Researcher: The target is a putative DNA-damage-inducible protein from Aliivibrio: MIYFPYILYKNVLVIYTVNCEVIMRIEMILNSALLPKNGTALIQQEMECRVWQRYPDARIRLRKGTSNHLEIYAPKNDKEAANKLIEEMFNDAEEWLYV

The starting design is a 94-residue minibinder: MIAELLREAKRLNREIRRRIGGSSAASQATFGVGLMAVIVRGHARDVRRAARSGNASRRELRRLRRIDREIIRMLRELIRFLRRILRDADDADN

In silico complex, binder last:
């Protein structure tokens, strides 16, 4: 068995660990005025459920505001995927928002 | 009028996704259109419910008319935003 001095390769291990997972952050502001009661909480719950299935380490922040705004911080292909998940969530709204 | 505005917003969003899919602007456009579609469906559901009951109060009818006007305002703002995204994309191509 060949001994491999891992101390000299700690930087490699750190780099390897950083490259293993997609770091995603989603920030959403919702104007809740036209949403049903508890609409903001229901949207947060559904978004977390769908996003964390694919991106379990995603940080998701949603707050109420006077505007509707979405920012997704991720590589381009993962940003497109997250945006599609959010679009599908809204397409299915009869199943989880209007119950 | 709401249906026509939402159709136009959806058309503009398809064009934005075709030209610049994956950009932050395309993400914001898809979010805006998706959310407005949800709001429009909820409002339409409330309007149909009031019409079937035949007993909607004057207060409820005023509320529905206020929401109708607010949705129109929001859709017009959204359409202006989507058109600006496409103008910016056109300028970058030239």
């Amino acid at each position: 068995m060949i001994y491999f001095p891992y101390i000299l390769y700690k930087n490699v291990l750190v780099i390897y660990t950083v490259n293993c997972e997609v770091i995603m952050r989603i920030e959403m502001i919702l104007n809740s005025a036209l949403l049903p009661k508890n609409g903001t909480a229901l949207i947060q719950q559904e978004m977390e459920c769908r996003v964390w299935q694919r991106y379990p380490d995603a940080r998701i922040r949603l707050r109420k505001g006077t505007s509707n705004h979405l920012e997704i911080y991720a590589p381009k292909n993962d940003k497109e995927a997250a945006n599609k998940l959010i679009e599908e969530m809204f397409n299915d709204a009869e199943e989880w928002l209007y119950v | 009028m709401i249906a026509e505005l939402l159709r136009e917003a959806k058309r503009l969003n398809r064009e934005i996704r075709r030209r610049i899919g994956g950009s932050s602007a395309a993400s914001q456009a898809t979010f805006g259109v998706g959310l407005m579609a949800v709001i429009v469906r909820g409002h339409a559901r409330d309007v149909r419910r009031a019409a079937r009951s035949g007993n909607a109060s004057r207060r409820e009818l005023r509320r529905l008319r206020r929401i109708d006007r607010e949705i129109i305002r929001m859709l017009r703002e959204l359409i202006r935003f989507l058109r600006r995204i496409l103008r910016d994309a056109d300028d970058a191509d030239n």

Where do they meet?

Modeller: The binder's second helix lies across the target's strand residues M28, L30 and L70 and a target helix bearing N83, E87, F90 and E94. Binder F31, L35 and V38 cover hydrophobic surface, Q28 hydrogen-bonds to the target backbone, and R17 and R41 form salt bridges. The third helix reaches target loop residue L34. All structures and binding changes here are computed, and none is confirmed by measurement.

Researcher: What do the binder mutations A26E and L35F do together?

Modeller: Computed binding holds level, so the starting design remains the parent sequence. Both sit in helix 2, where the glutamate finds no lasting partner. The phenylalanine keeps leucine's contacts with target L30, N68 and F90 and adds the target's own L35.

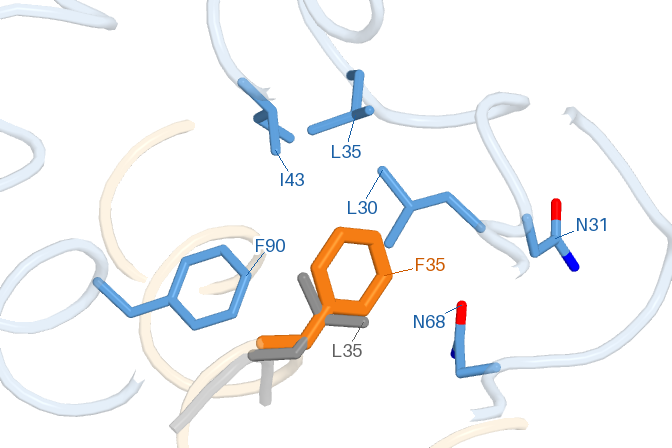
L35F, with the old side chain gray, the new one orange, and target residues including L30, L35 and F90 blue. Only one of the repeated predictions is pictured each time, with dashes for its possible hydrogen bonds; the discussion ignores those that don't recur across predictions.

Researcher: And Q28W, on the same helix?

Modeller: It is expected to hurt badly and is dropped. Glutamine hydrogen-bonds to the backbone of target N68 and L70. Tryptophan still lies against target H69 but loses the L70 bond, suggesting that a slim amide suits this strand better.

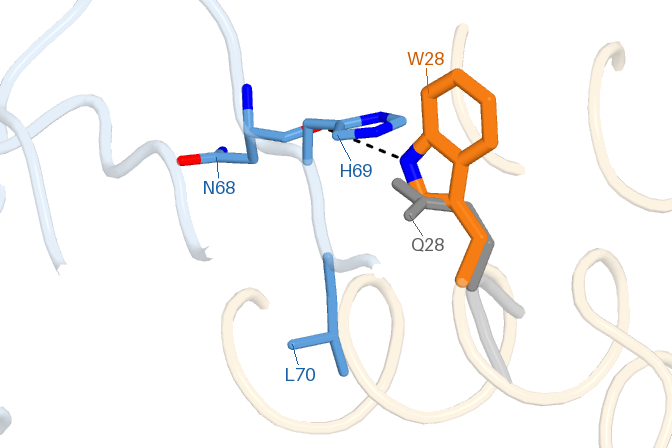
Q28W beside target N68, H69 and L70.

Researcher: What about F31S?

Modeller: Computed binding goes down, so phenylalanine stays. Its ring touches target M28, L30, N68, H69, L70 and F90, whereas serine reaches only L70, probably leaving a hydrophobic hollow unfilled.

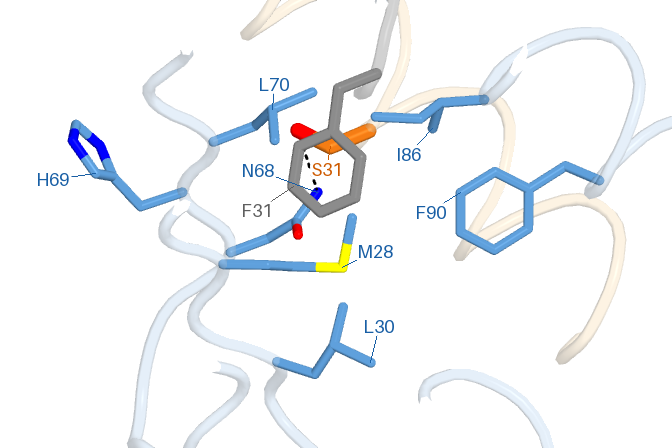
F31S among target M28, L30, L70 and F90.

Researcher: How does S24D fare?

Modeller: It ranks about the same and is not kept. Early in helix 2, a hydrogen bond to target K79 becomes a salt bridge, with no evident benefit from the charge.

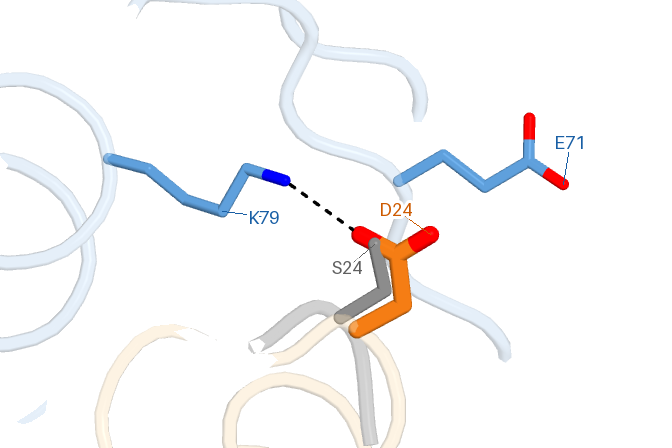
S24D near target E71 and K79.

Researcher: And G22A with E70Q?

Modeller: The prediction hardly moves, and neither is retained. In the binder's loop, alanine trades a backbone hydrogen bond to target E80 for contact with target K76 and E80. On helix 3, glutamine settles against target L34, which glutamate only grazed.

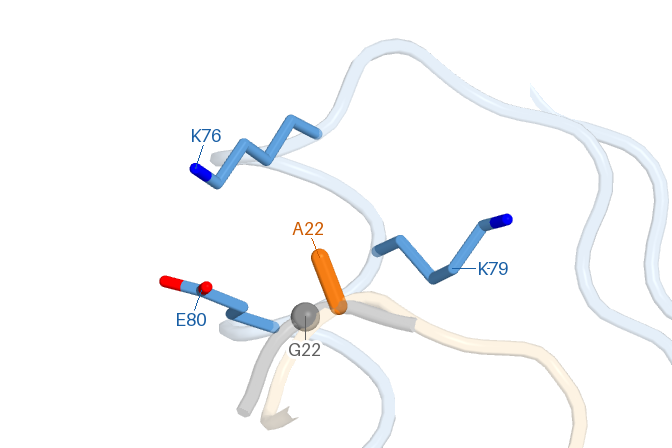
G22A near target K76, K79 and E80.

Researcher: What does S27L do?

Modeller: It comes out ahead in the prediction and becomes the parent sequence. This helix 2 serine only skims the target, while leucine rests against target K79 and N83. The larger nonpolar side chain plausibly fills spare room, outweighing lost hydrogen bonds from binder G22 and Q28.

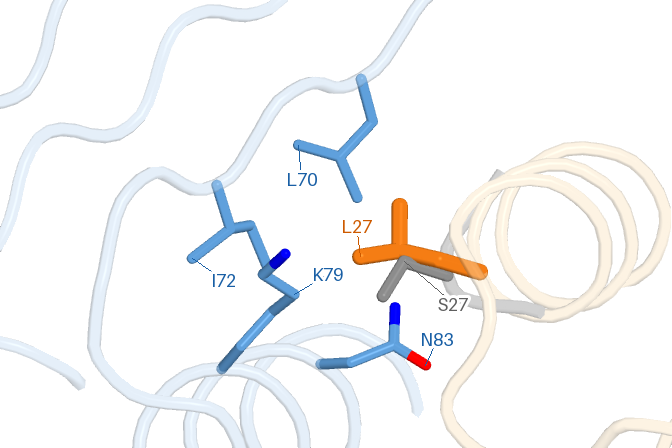
S27L among target L70, I72, K79 and N83.

Researcher: On that background, what about M74A?

Modeller: Computed binding is essentially unchanged, and methionine stays. Alanine nearly loses touch with target L34, but binder I71 now meets it, so helix 3 may have several ways to cover that leucine.

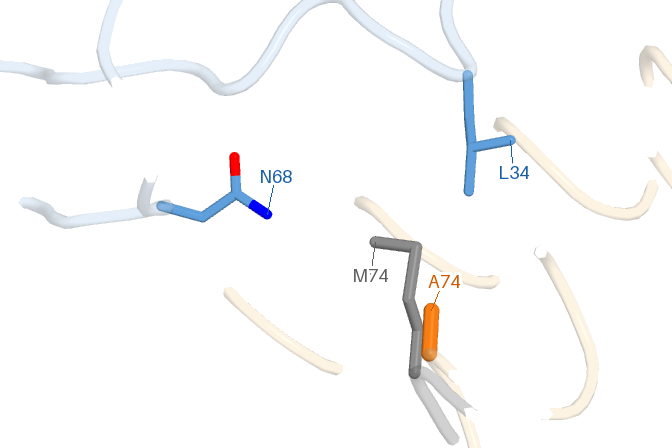
M74A near target L34 and N68.

Researcher: And E70D?

Modeller: This round is a predicted tie, leaving the parent sequence alone. The shorter acid touches target L34, as glutamate does in this background.

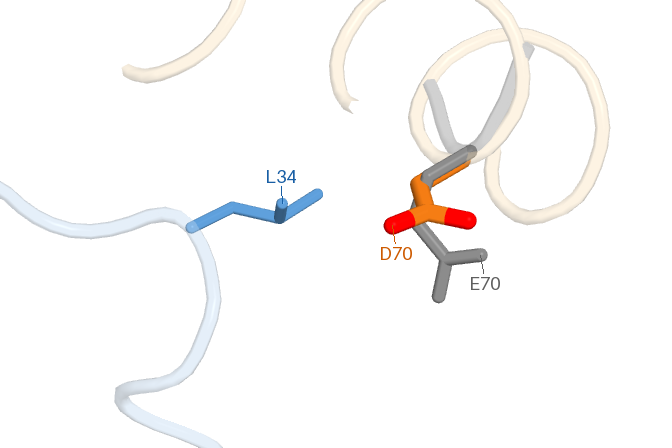
E70D beside target L34.

Researcher: How about Q28Y?

Modeller: It ranks far lower and is discarded. Glutamine here hydrogen-bonds to target H69 and the L70 backbone. Tyrosine loses both bonds, instead leaning on H69 and bonding to the target's N68 backbone. As with tryptophan, losing the L70 bond is a likely cost.

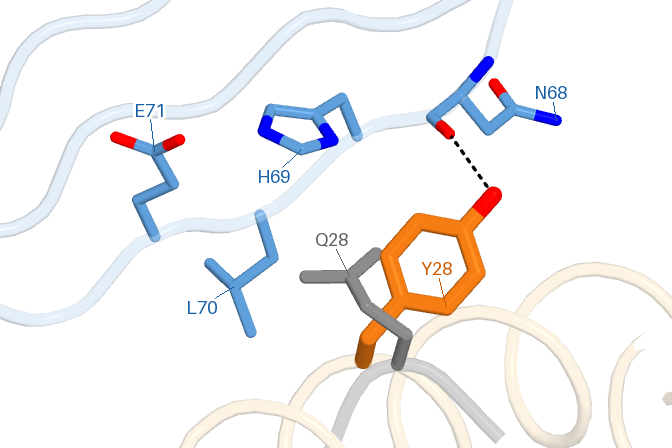
Q28Y beside target N68, H69 and L70.

Researcher: What happens with Q28N and L35M?

Modeller: The pair is expected to hurt and is left behind. Asparagine preserves glutamine's hydrogen bonds but no longer nestles against target L70. Methionine retains leucine's partners and adds target L35. Either mutation could be responsible.

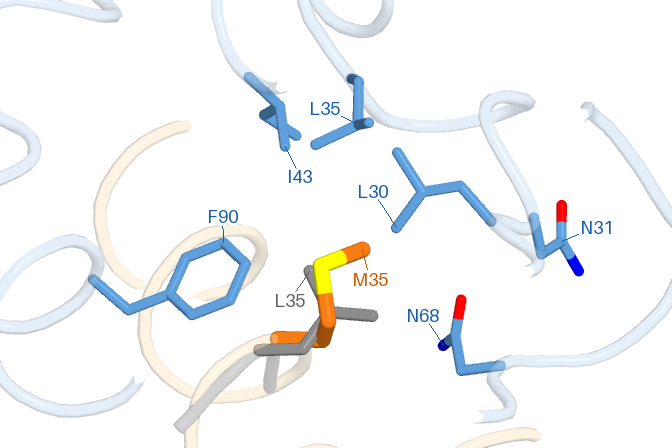
L35M among target L30, L35, N68 and F90.

Researcher: And L35A with E70R?

Modeller: That comes out behind in the prediction, so neither stays. Alanine loses target L30 and scarcely reaches N68 and F90, while arginine maintains contact with target L34. Lost hydrophobic contact seems the likelier cause, though it is not isolated.

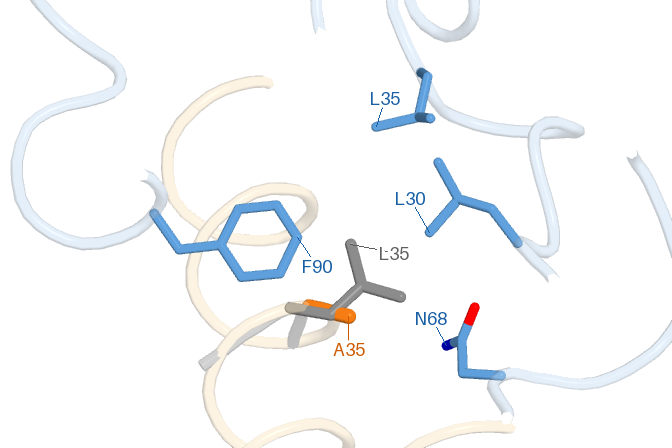
L35A near target L30, N68 and F90.

Researcher: What about L27A with F31L?

Modeller: It ranks level with the parent sequence, which stands. Alanine touches target L70 instead of K79 and N83. Leucine keeps all the ring's partners except target L30, so position 31 apparently need not be aromatic.

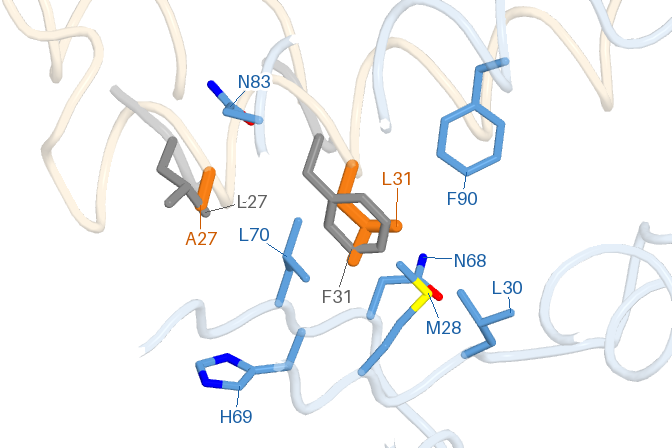
F31L and L27A among target M28, L70, N83 and F90.

Researcher: And L35K with I67N?

Modeller: Computed binding goes down sharply, and both are dropped. Lysine hydrogen-bonds to target N68 and the N31 backbone but gives up target F90. Asparagine, on helix 3, still meets target L34. Placing a charge beside hydrophobic surface may be costly, though both mutations could contribute.

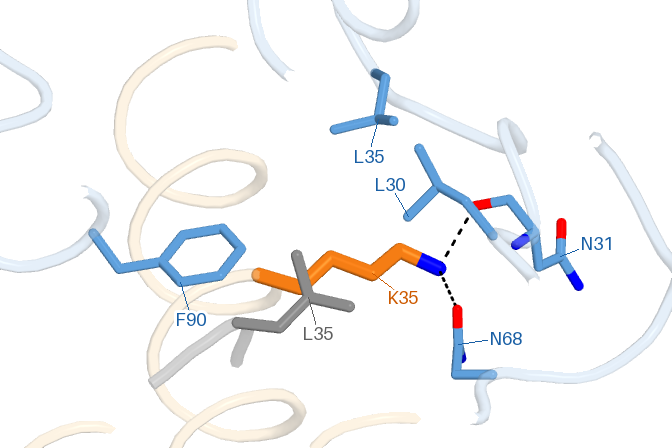
L35K among target L30, N31, N68 and F90.

Researcher: What do F31M and L35S do?

Modeller: The prediction is about even, so the parent sequence stays. The binder shifts, with methionine retaining target M28, N68 and F90 while serine makes little contact. Binder Q28 loses its hydrogen bonds, but helix 1 may compensate: its K10 pairs with target E94, and its R17 bonds to target N91.

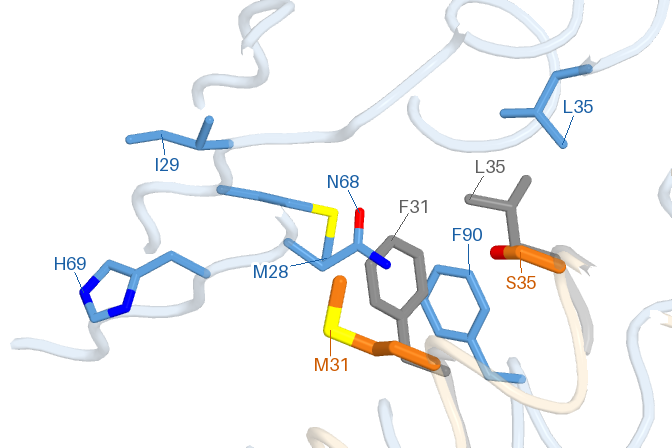
F31M and L35S near target M28, N68 and F90, with the old binder laid onto the new pose.

Researcher: How does F31Y compare?

Modeller: It is expected to make little difference and is not adopted. Tyrosine keeps most of phenylalanine's contacts, losing target L30 while adding a hydrogen bond to the backbone of target I29.

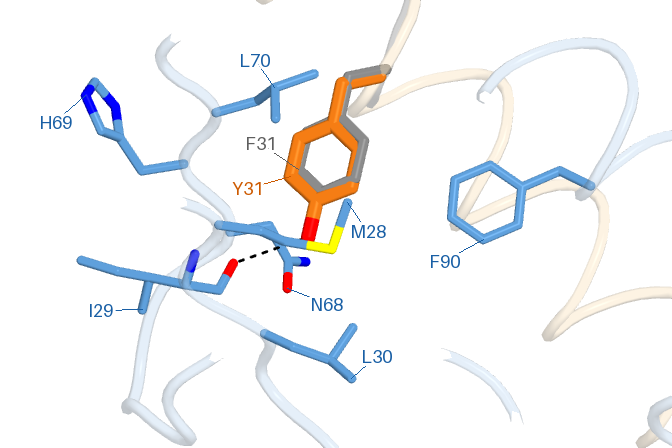
F31Y among target M28, I29, L70 and F90.

Researcher: And F31M with M74E?

Modeller: Computed binding goes up, making this the parent sequence. The pose shifts, and methionine holds target M28, N68, H69, L70 and F90, while the glutamate largely releases target L34. Binder K10 gains a salt bridge to target E94, and binder R17 gains one to target E88 plus a hydrogen bond to N91. These additions may explain the gain, but neither mutation can be credited alone.

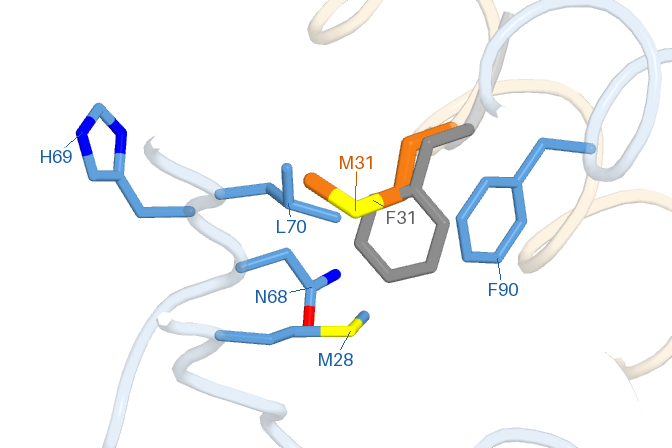
F31M among target M28, H69, L70 and F90, with the old binder laid onto the new pose.

Researcher: From there, what about I39W with E70A?

Modeller: It is expected to be a weaker binder and is set aside. Isoleucine on helix 2 touches target L34 and L35, tryptophan only L34, and alanine has no steady partner. Binder Q28 and M31 also lose target L70, perhaps because the bulky ring displaces their helix, although E70A could contribute.

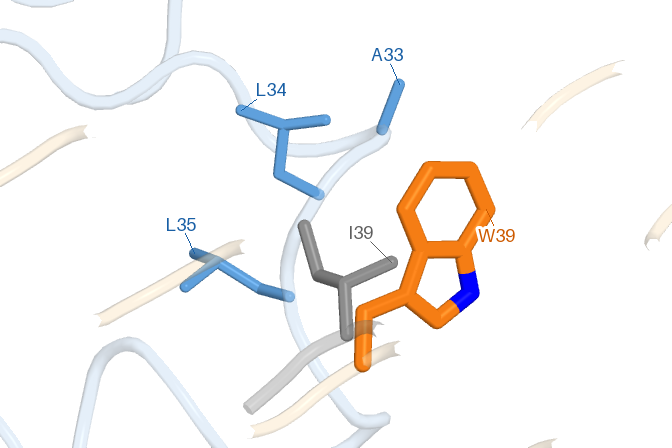
I39W beside target A33, L34 and L35.

Researcher: And L27M with L35F?

Modeller: They come out far behind in the prediction and are not kept. Methionine adds target E87, and phenylalanine reaches beyond target F90 to L35, I43 and L97. Yet binder R17 and Q28 lose their hydrogen bonds to target N91 and L70, respectively. L35F was tolerated earlier, so any crowding may depend on the shifted pose or on L27M.

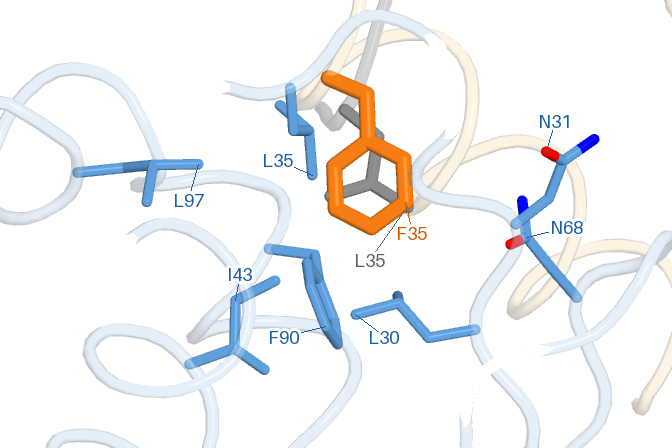
L35F among target L35, I43, F90 and L97.

Researcher: What about M31I with R41S?

Modeller: That ranks far lower, and the parent sequence stands. Branched isoleucine retains only target L70 and F90. Serine, further along helix 2, loses arginine's hydrogen bonds to the backbone of target E94 and L97. Both losses plausibly matter.

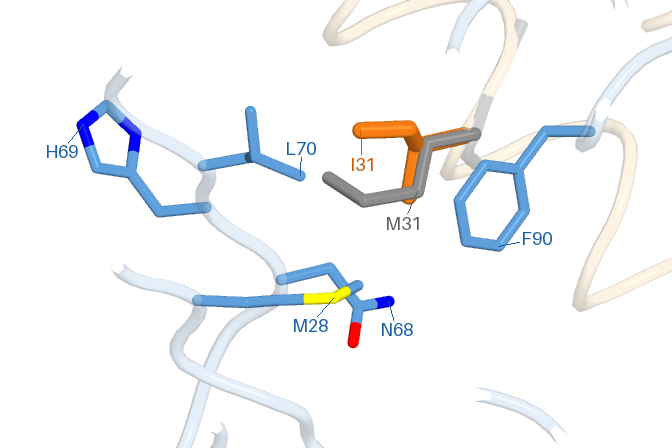
M31I among target M28, H69, L70 and F90.

Researcher: Which design is best overall?

Modeller: The one carrying S27L, F31M and M74E, which is expected to be a much stronger binder than the start and has a confidently predicted interface: MIAELLREAKRLNREIRRRIGGSSAALQATMGVGLMAVIVRGHARDVRRAARSGNASRRELRRLRRIDREIIRELRELIRFLRRILRDADDADN

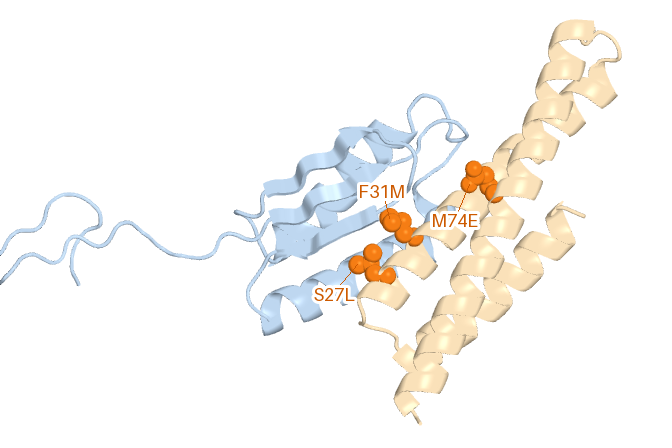
The final complex, with the target pale blue, the binder pale orange and side chains that differ from the start as orange spheres.

Researcher: So what does this target want from a binder?

Modeller: The predictions favor a hydrophobic face on helix 2, with leucine at 27 against target L70, N83 and I86, and methionine at 31 reaching target M28, L70 and F90. Phenylalanine, tyrosine and leucine also appear workable at 31. Leucine at 35 covers target F90, and isoleucine at 39 meets the target's L34 and L35.

Around that face, they favor polar side chains with enough reach: glutamine at 28 for the target's L70 backbone, arginine at 41 for its E94 and L97 backbone, and binder K10 and R17 for its acidic E94, E87 and E88. The case for K10 and R17 rests on contacts alone. Binder positions 24, 70 and 74 look more permissive.

The predictions argue most directly against large aromatics at 28 and serine at 31. Paired mutations also caution against lysine or alanine at 35, tryptophan at 39, enlarging 27 and 35 together, and combining isoleucine at 31 with serine at 41.